Tuning an antibody against ribonuclease P protein

The surface this antibody covers combines a helix rich in arginine and lysine with neighbouring strands that expose hydrophobic side chains. It belongs to the protein component of ribonuclease P from Alphaproteobacteria. All structures and shifts in binding described here are computed, and none has been checked by experiment.

Target sequence: MPGRLPRLTRRGEFLKVAGRGRKAARPGLVLQALPQPAGGLRLGFTATKKIGNAVARNRAKRRLREAARLTLGEAPPAGWDLVLIARDGTGRRPWPALLGDLRGALRQAGVPEGAAEPGLPPGHAPESAREPRP

Starting antibody Fv: VH: QVQLVQSGAEVKKPGASVKVSCKAFGYTLLVSNTHWVRQAPGQGLEWVGWIFGLLGLKRYAQKFQGRVTMTRDTSISTAYMELSRLRSDDTAVYYCARSRLYLSENTFRYWGQGTMVTVSS VL: DIQMTQSPSSVSASVGDRVTIACQASQSISNDLNWYQQRPGKAPQLLIYKASTLASGVPSRFSGSGSGTDFTLTINSLQPEDFATYYCQQSKSSNLTFGGGTKLEIK

A model of the two together, with the target as the first chain:
Amino acid sequence: MPGRLPRLTRRGEFLKVAGRGRKAARPGLVLQALPQPAGGLRLGFTATKKIGNAVARNRAKRRLREAARLTLGEAPPAGWDLVLIARDGTGRRPWPALLGDLRGALRQAGVPEGAAEPGLPPGHAPESAREPRP
Amino acid sequence: QVQLVQSGAEVKKPGASVKVSCKAFGYTLLVSNTHWVRQAPGQGLEWVGWIFGLLGLKRYAQKFQGRVTMTRDTSISTAYMELSRLRSDDTAVYYCARSRLYLSENTFRYWGQGTMVTVSS
Amino acid sequence: DIQMTQSPSSVSASVGDRVTIACQASQSISNDLNWYQQRPGKAPQLLIYKASTLASGVPSRFSGSGSGTDFTLTINSLQPEDFATYYCQQSKSSNLTFGGGTKLEIK
Repeated sequence: MPGRLPRLTRRGEFLKVAGRGRKAARPGLVLQALPQPAGGLRLGFTATKKIGNAVARNRAKRRLREAARLTLGEAPPAGWDLVLIARDGTGRRPWPALLGDLRGALRQAGVPEGAAEPGLPPGHAPESAREPRP
Repeated sequence: QVQLVQSGAEVKKPGASVKVSCKAFGYTLLVSNTHWVRQAPGQGLEWVGWIFGLLGLKRYAQKFQGRVTMTRDTSISTAYMELSRLRSDDTAVYYCARSRLYLSENTFRYWGQGTMVTVSS
Repeated sequence: DIQMTQSPSSVSASVGDRVTIACQASQSISNDLNWYQQRPGKAPQLLIYKASTLASGVPSRFSGSGSGTDFTLTINSLQPEDFATYYCQQSKSSNLTFGGGTKLEIK
């Protein structure tokens, strides 16, 4: 299993990405991406209040964390602050579609997807990975 | 087709407040920032701030801190800018503006028609 | 704040002329510069972003160049509809700033 990816945790960090980043919208999430050339990869996770109560919001955020770990954890692209925003449909999005949404959003924002293994051809992503249990 | 439609012209006295609306069509308010930019008669463009509809995050230019409030109602795809304690030098056309998807939020592809706010005694 | 200085403040030219407009940033903004055209009584319109990329629907007679602190908008073979005011805007910092504008008038 890939280790934990560094997190954005402060309001000022989320505000910076929201104000300066690029955005991509998919049925399962909204992605905001800000280049940070001197840094590694950092991830922020948040959710709209329209999803529902805290339990529903935390579950949707957990699904996005797991999707990001599977998609980016093996070879994290350096030089990015990414915010993944859970939206109304994030909790109900079928797992393969949610993974596809994340990959599509990354591509649209110009964020390189990491290779799953050293030496793999471009495009060998862990799209077949099953959703982790809670 | 993306369109931003603003509320009509306002005439206000010094010390009053004004609230300008910006309704988005063809491009949901939720997924990008709505910026506000003003232009005094015969003058250049001045950035006021932005609000992000999905989360309600906002940032104001330092000049307007304490006098400006940006809000939104996502159910009707409308952003608002309220400016309080108006002075005569707040007389300007106020524009809302938005970026296109996949571009930086700071590139204004779409503009409202502008709202003239006149502050006079 | 990053100050943006445009020059000249106005220019007179004839249809068919080639015109250049300069924009200078008080510190490096890489290529994070946009250009807008504003006709009298109208909202601004995006012409160029990332210093040199034409926005959709903008005629090829417009071009942008530069990086760092010095940027240029060029209009080749002016048309009657090009007589307007032009603004640069930096998109590097969180506090956005515009140049003072360059008014292009018919000679």

Numbering is sequential along each chain. Antibody residues are labelled heavy or light, and unlabelled residues are the target's. Each step modifies the parent, the best design so far.

1. The first changes are heavy glutamate 105 to aspartate and heavy asparagine 106 to leucine. The glutamate forms a salt bridge with Lys23, while the asparagine grazes Gly19 and Arg20. Computed binding goes down sharply, and the parent stays. No reliable complex emerges, so either the shorter acid or the loss of a polar amide could be responsible.

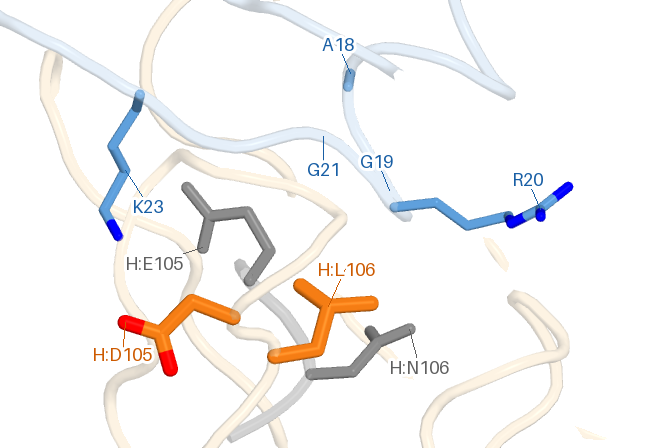
Heavy Asp105 and Leu106 overlaid near Gly19, Arg20 and Lys23, with old side chains gray, new ones orange and target residues blue. In every panel, a dashed line is a polar contact in that particular model; the text goes by what most predictions agree on, which may be fewer bonds.

2. Heavy asparagine 33 to isoleucine comes with light lysine 92 to tryptophan. The asparagine hydrogen-bonds to the Ala18 backbone, and the lysine's backbone bonds to Arg20. The variant scores far below the parent and is dropped. Its placement is uncertain, but isoleucine cannot make a side-chain hydrogen bond, which may contribute.

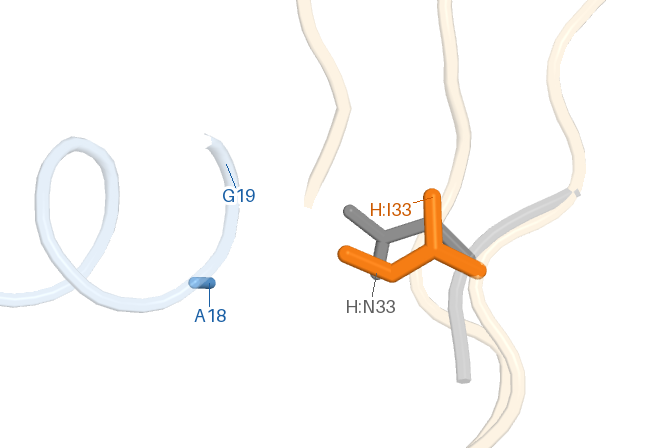
Heavy asparagine 33 to isoleucine, overlaid beside Ala18 and Gly19.

3. Next come heavy phenylalanine 52 to glutamine and heavy leucine 55 to methionine. Both original residues rest against Ile85, and the leucine also meets Thr46. The pair is predicted to be severely damaging and is discarded. With no dependable structure to inspect, a reasonable guess is that polar glutamine and flexible methionine cover this hydrophobic patch poorly.

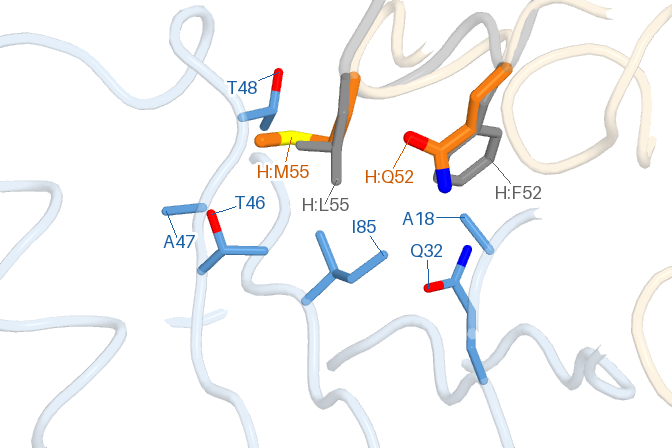
Heavy Gln52 and Met55 overlaid near Gln32, Thr46 and Ile85.

4. Heavy asparagine 33 to aspartate alters the partner of Ala18, while heavy leucine 103 to methionine alters a residue skimming Gly21, Arg22 and Lys23. Together they are expected to reduce affinity greatly, so neither is kept. No clear binding mode remains. Aspartate resembles asparagine in shape, but its inability to donate a hydrogen bond may matter.

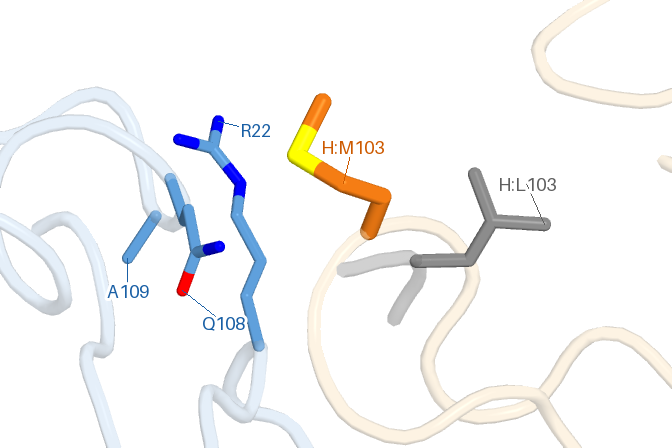
Heavy leucine 103 to methionine, overlaid near Arg22, Gln108 and Ala109.

5. This step pairs heavy leucine 54 to lysine with heavy serine 99 to glycine. The leucine nestles among Val30, Thr48 and Ile85, whereas the serine has no lasting target contact. Computed binding falls steeply, and the parent stands. The complex is poorly defined, possibly because lysine brings charge into a greasy patch or because glycine loosens the third heavy loop.

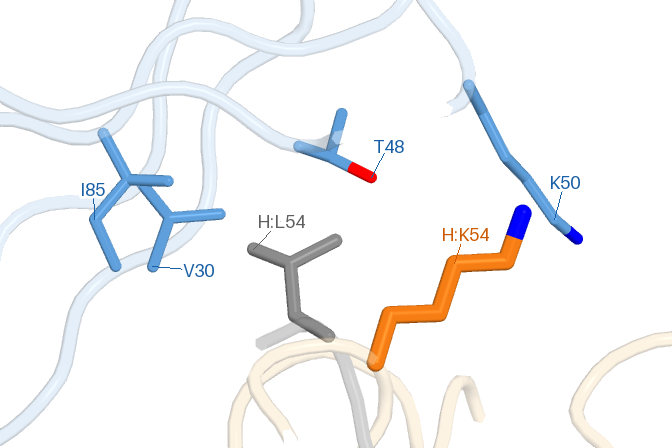
Heavy leucine 54 to lysine, overlaid among Val30, Thr48, Lys50 and Ile85.

6. Heavy tryptophan 50 to glutamine accompanies light lysine 92 to tryptophan. The original ring lies over Ala18 and Gly19, and the lysine's backbone bonds to Arg20. Scoring far below the parent, this variant is set aside. It has no trustworthy placement. Small target residues may need a broad ring to cover them, though the light change could also cost something.

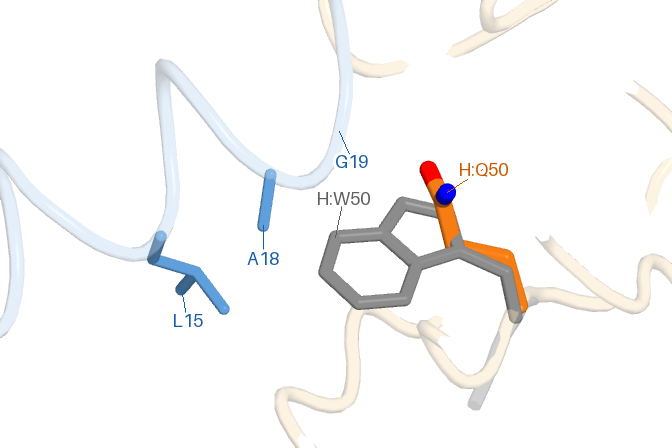
Heavy tryptophan 50 to glutamine, overlaid near Leu15, Ala18 and Gly19.

7. The changes are heavy tyrosine 102 to glycine and light lysine 92 to tyrosine. The heavy tyrosine touches Ala24, hydrogen-bonds to Gln108 and pairs backbones with Lys23, while the lysine's backbone bonds to Arg20. Computed binding goes up, making this the new parent. Both backbone bonds survive, although the ring's contacts vanish and heavy Leu55 leaves Thr46. These positions seem to work through their main chains, but the contacts do not explain the gain.

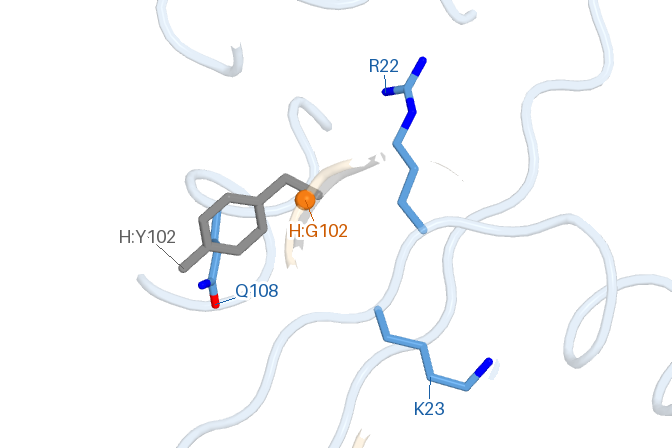
Heavy tyrosine 102 to glycine, overlaid near Arg22, Lys23 and Gln108.

8. Heavy glycine 102 to aspartate is combined with heavy serine 104 to leucine. The old residues hydrogen-bond to the backbones of Lys23 and Arg20, respectively. The pair is predicted to be tolerated without benefit, so the parent remains. The antibody shifts and loses both bonds, while heavy Glu105 settles against Arg20 and heavy Asn106 bonds to the Gly19 backbone. Gains and losses plausibly cancel.

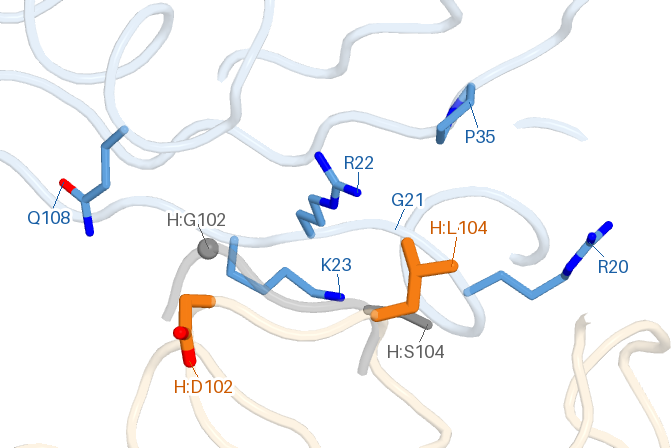
Heavy Asp102 and Leu104 with Arg20, Arg22 and Lys23.

9. Heavy glutamate 105 to proline joins light serine 94 to aspartate. The glutamate pairs backbones with Gly21 and forms a salt bridge with Lys23, and the serine only brushes Arg20. This combination is expected to enhance affinity and is carried forward. In a shifted complex, proline lies against Arg20 and Gly21, and aspartate forms a salt bridge with Arg20. Heavy Asn106 bonds to Gly19 and heavy Phe52 reaches Gln32, while heavy Ser104 releases Arg20. A stiffer loop and an acid facing the basic helix may both help.

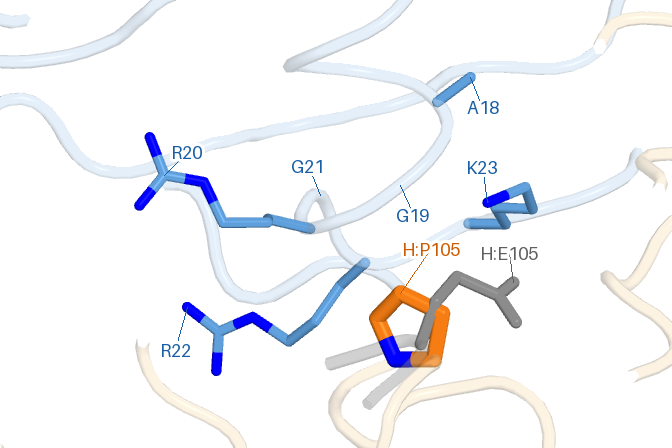
Heavy glutamate 105 to proline beside Arg20, Gly21 and Lys23.

10. Heavy proline 105 to alanine replaces the ring lying on Arg20 and Gly21, and light serine 91 to glycine alters a residue without persistent contacts. The variant scores below the parent and is not kept. Alanine pairs backbones with Gly21, but heavy Asn106 loses its Gly19 bond and light Asp94 its salt bridge. Proline may therefore help position those contacts.

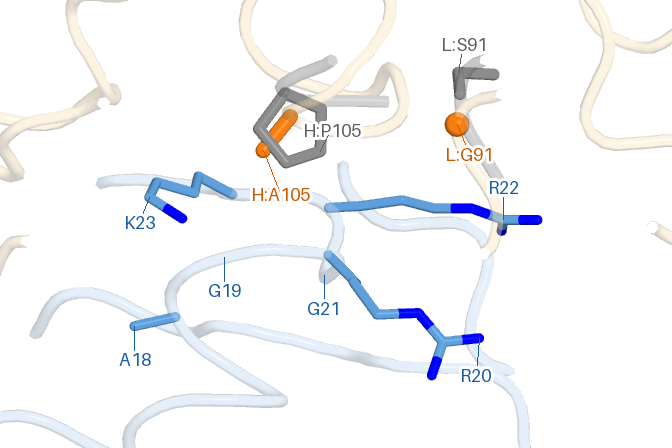
Heavy Ala105 and light Gly91 with Gly19, Arg20 and Gly21.

11. Here heavy valine 31 to phenylalanine comes with light tyrosine 92 to lysine. The valine touches Ala25, and the tyrosine's backbone bonds to Arg20. Computed binding is about level, leaving the parent in place. Phenylalanine additionally reaches Val30 and Arg87, while lysine only grazes Arg20, so extra packing may offset a lost bond.

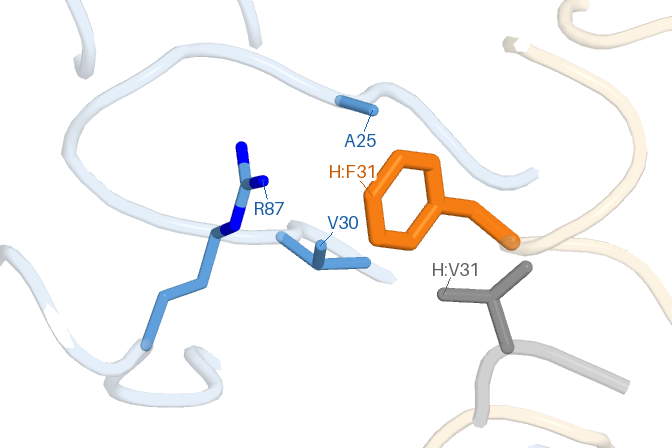
Heavy valine 31 to phenylalanine with Ala25, Val30 and Arg87.

12. Heavy leucine 29 to glutamate is paired with heavy asparagine 106 to glutamine. The leucine makes no regular target contact, while the asparagine bonds to the Gly19 backbone. Affinity is expected to drop greatly, and both are rejected. No reliable geometry is available, but the longer amide may misplace the bond, or the new charge may disturb the first heavy loop.

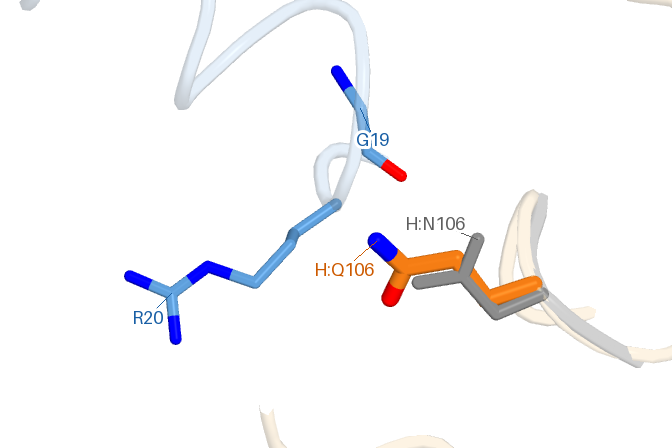
Heavy asparagine 106 to glutamine, overlaid beside Gly19 and Arg20.

13. Heavy lysine 58 to threonine and heavy serine 104 to proline replace residues in faint contact with Leu15 and Arg22, respectively. The pair is predicted to be advantageous, and the variant becomes the parent. Threonine merely skims Arg11 and Leu15, and proline has no stable contact. Elsewhere, heavy Val31 gains Val30 and heavy Leu57 gains Leu15, while heavy Trp50 leaves Leu15 and heavy Asn33 and Phe52 leave Lys23. The benefit is probably indirect, perhaps through loop shape.

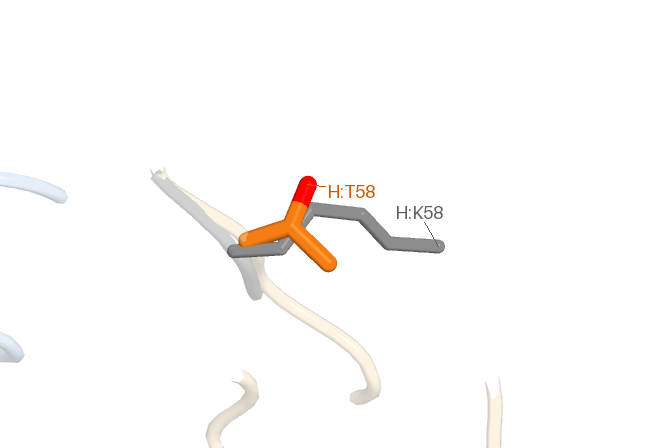
Heavy lysine 58 to threonine, with the old antibody laid onto the new pose.

14. Heavy serine 32 to proline accompanies heavy asparagine 106 to glycine. The serine does not consistently meet the target, and the asparagine bonds to Gly19. Computed binding goes far down, so the parent is retained. The antibody cannot be placed with confidence. Glycine lacks the bonding amide, a plausible cause, although proline might also strain its own loop.

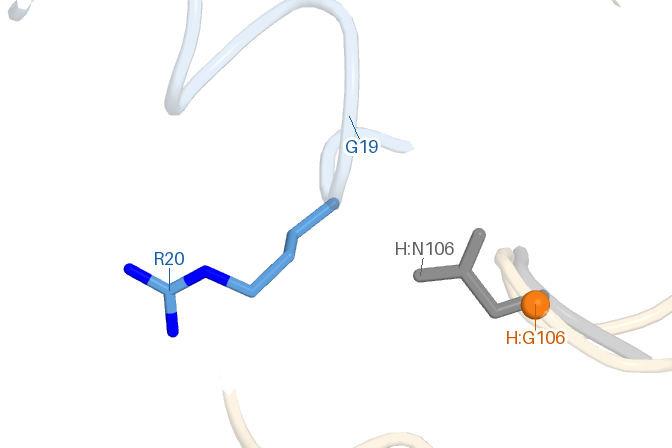
Heavy asparagine 106 to glycine, overlaid beside Gly19 and Arg20.

15. Heavy serine 32 to proline now comes with light serine 91 to glycine. Neither serine holds a steady target contact. The variant scores about even with the parent, which stays. Neither new residue engages the target, though heavy Val31, Asn33 and Phe52 pick up Lys23. This tolerance suggests that the losses in steps 10 and 14 owe more to removing heavy Pro105 and Asn106.

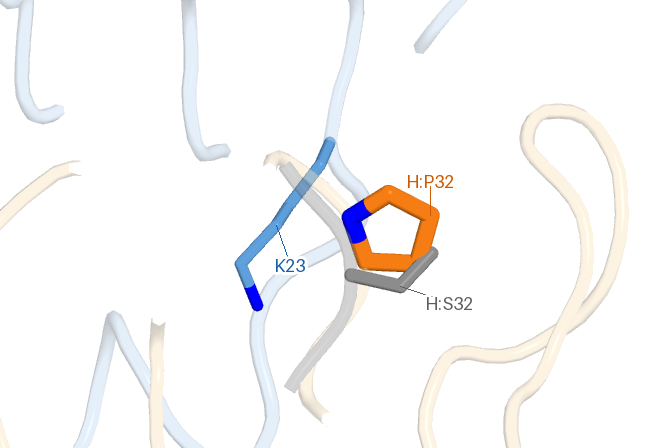
Heavy serine 32 to proline with Lys23.

16. Heavy asparagine 106 to glycine is combined with light aspartate 94 to serine. The asparagine bonds to Gly19, and the aspartate now forms salt bridges with Lys16 and Arg20. These changes are expected to reduce affinity and are dropped. Glycine makes no lasting contact, and serine only brushes the two basic residues. Losing these polar links likely explains the decline, though their shares cannot be separated.

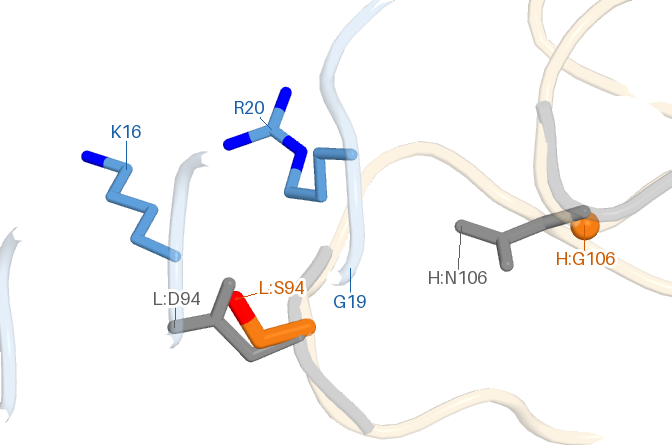
Light Ser94 and heavy Gly106 with Lys16, Gly19 and Arg20.

17. Heavy valine 31 to leucine comes with heavy leucine 54 to asparagine. The valine sits against Ala25 and Val30, and the original leucine against Val30, Thr48 and Ile85. The pair is predicted to be highly damaging and is not adopted. No convincing complex results. Since a larger residue at heavy 31 appears tolerated in step 11, polarity at heavy 54 is the likelier cause, echoing step 5.

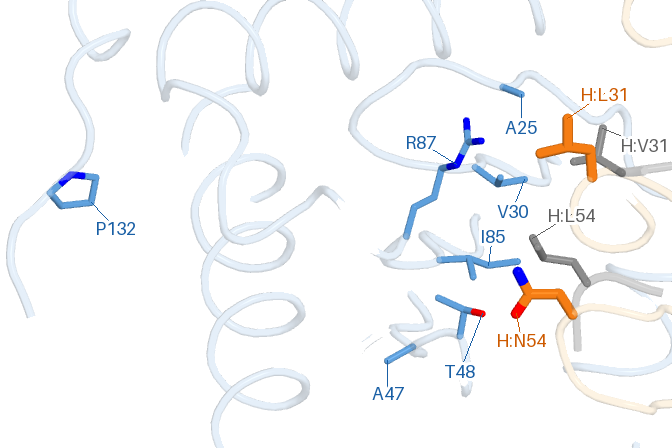
Heavy Leu31 and Asn54 with Ala25, Val30, Thr48 and Ile85.

The best design is the one from step 13, which scores far above the start and has a confidently predicted interface. It carries heavy Thr58, Gly102, Pro104 and Pro105, with light Tyr92 and Asp94.

Final sequence: VH: QVQLVQSGAEVKKPGASVKVSCKAFGYTLLVSNTHWVRQAPGQGLEWVGWIFGLLGLTRYAQKFQGRVTMTRDTSISTAYMELSRLRSDDTAVYYCARSRLGLPPNTFRYWGQGTMVTVSS VL: DIQMTQSPSSVSASVGDRVTIACQASQSISNDLNWYQQRPGKAPQLLIYKASTLASGVPSRFSGSGSGTDFTLTINSLQPEDFATYYCQQSYSDNLTFGGGTKLEIK

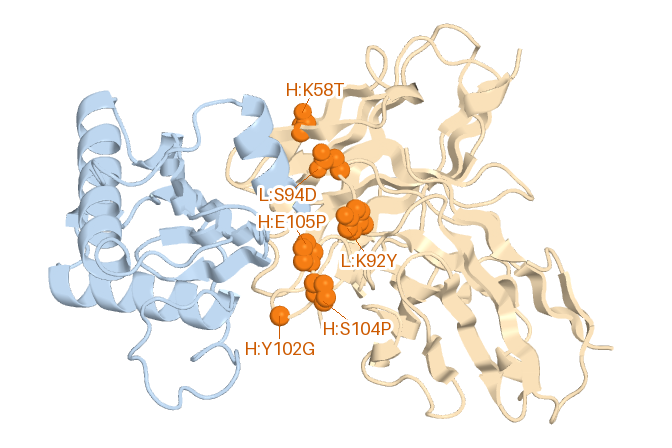
The final complex, with the target pale blue, the antibody pale orange and side chains that differ from the start as orange spheres.

On the target's strands, the predictions favor hydrophobic cover: heavy Phe52, Leu54 and Leu55 around Ile85, and a nonpolar residue at heavy 31 against Ala25 and Val30. Along the helix, they favor heavy Leu57 on Leu15, the broad ring of heavy Trp50 over Ala18 and Gly19, asparagines at heavy 33 and 106 to bond with the backbone, and an acid at light 94 facing Lys16 and Arg20. In the third heavy loop, they favor glycine at 102 and prolines at 104 and 105, possibly for the shape these allow.

Because every change is tested in a pair, these individual preferences are inferences. With that caution, the predictions argue against polar or charged residues at heavy 50, 52 and 54, against removing the acid at light 94, and against replacing either asparagine, even with a close chemical relative.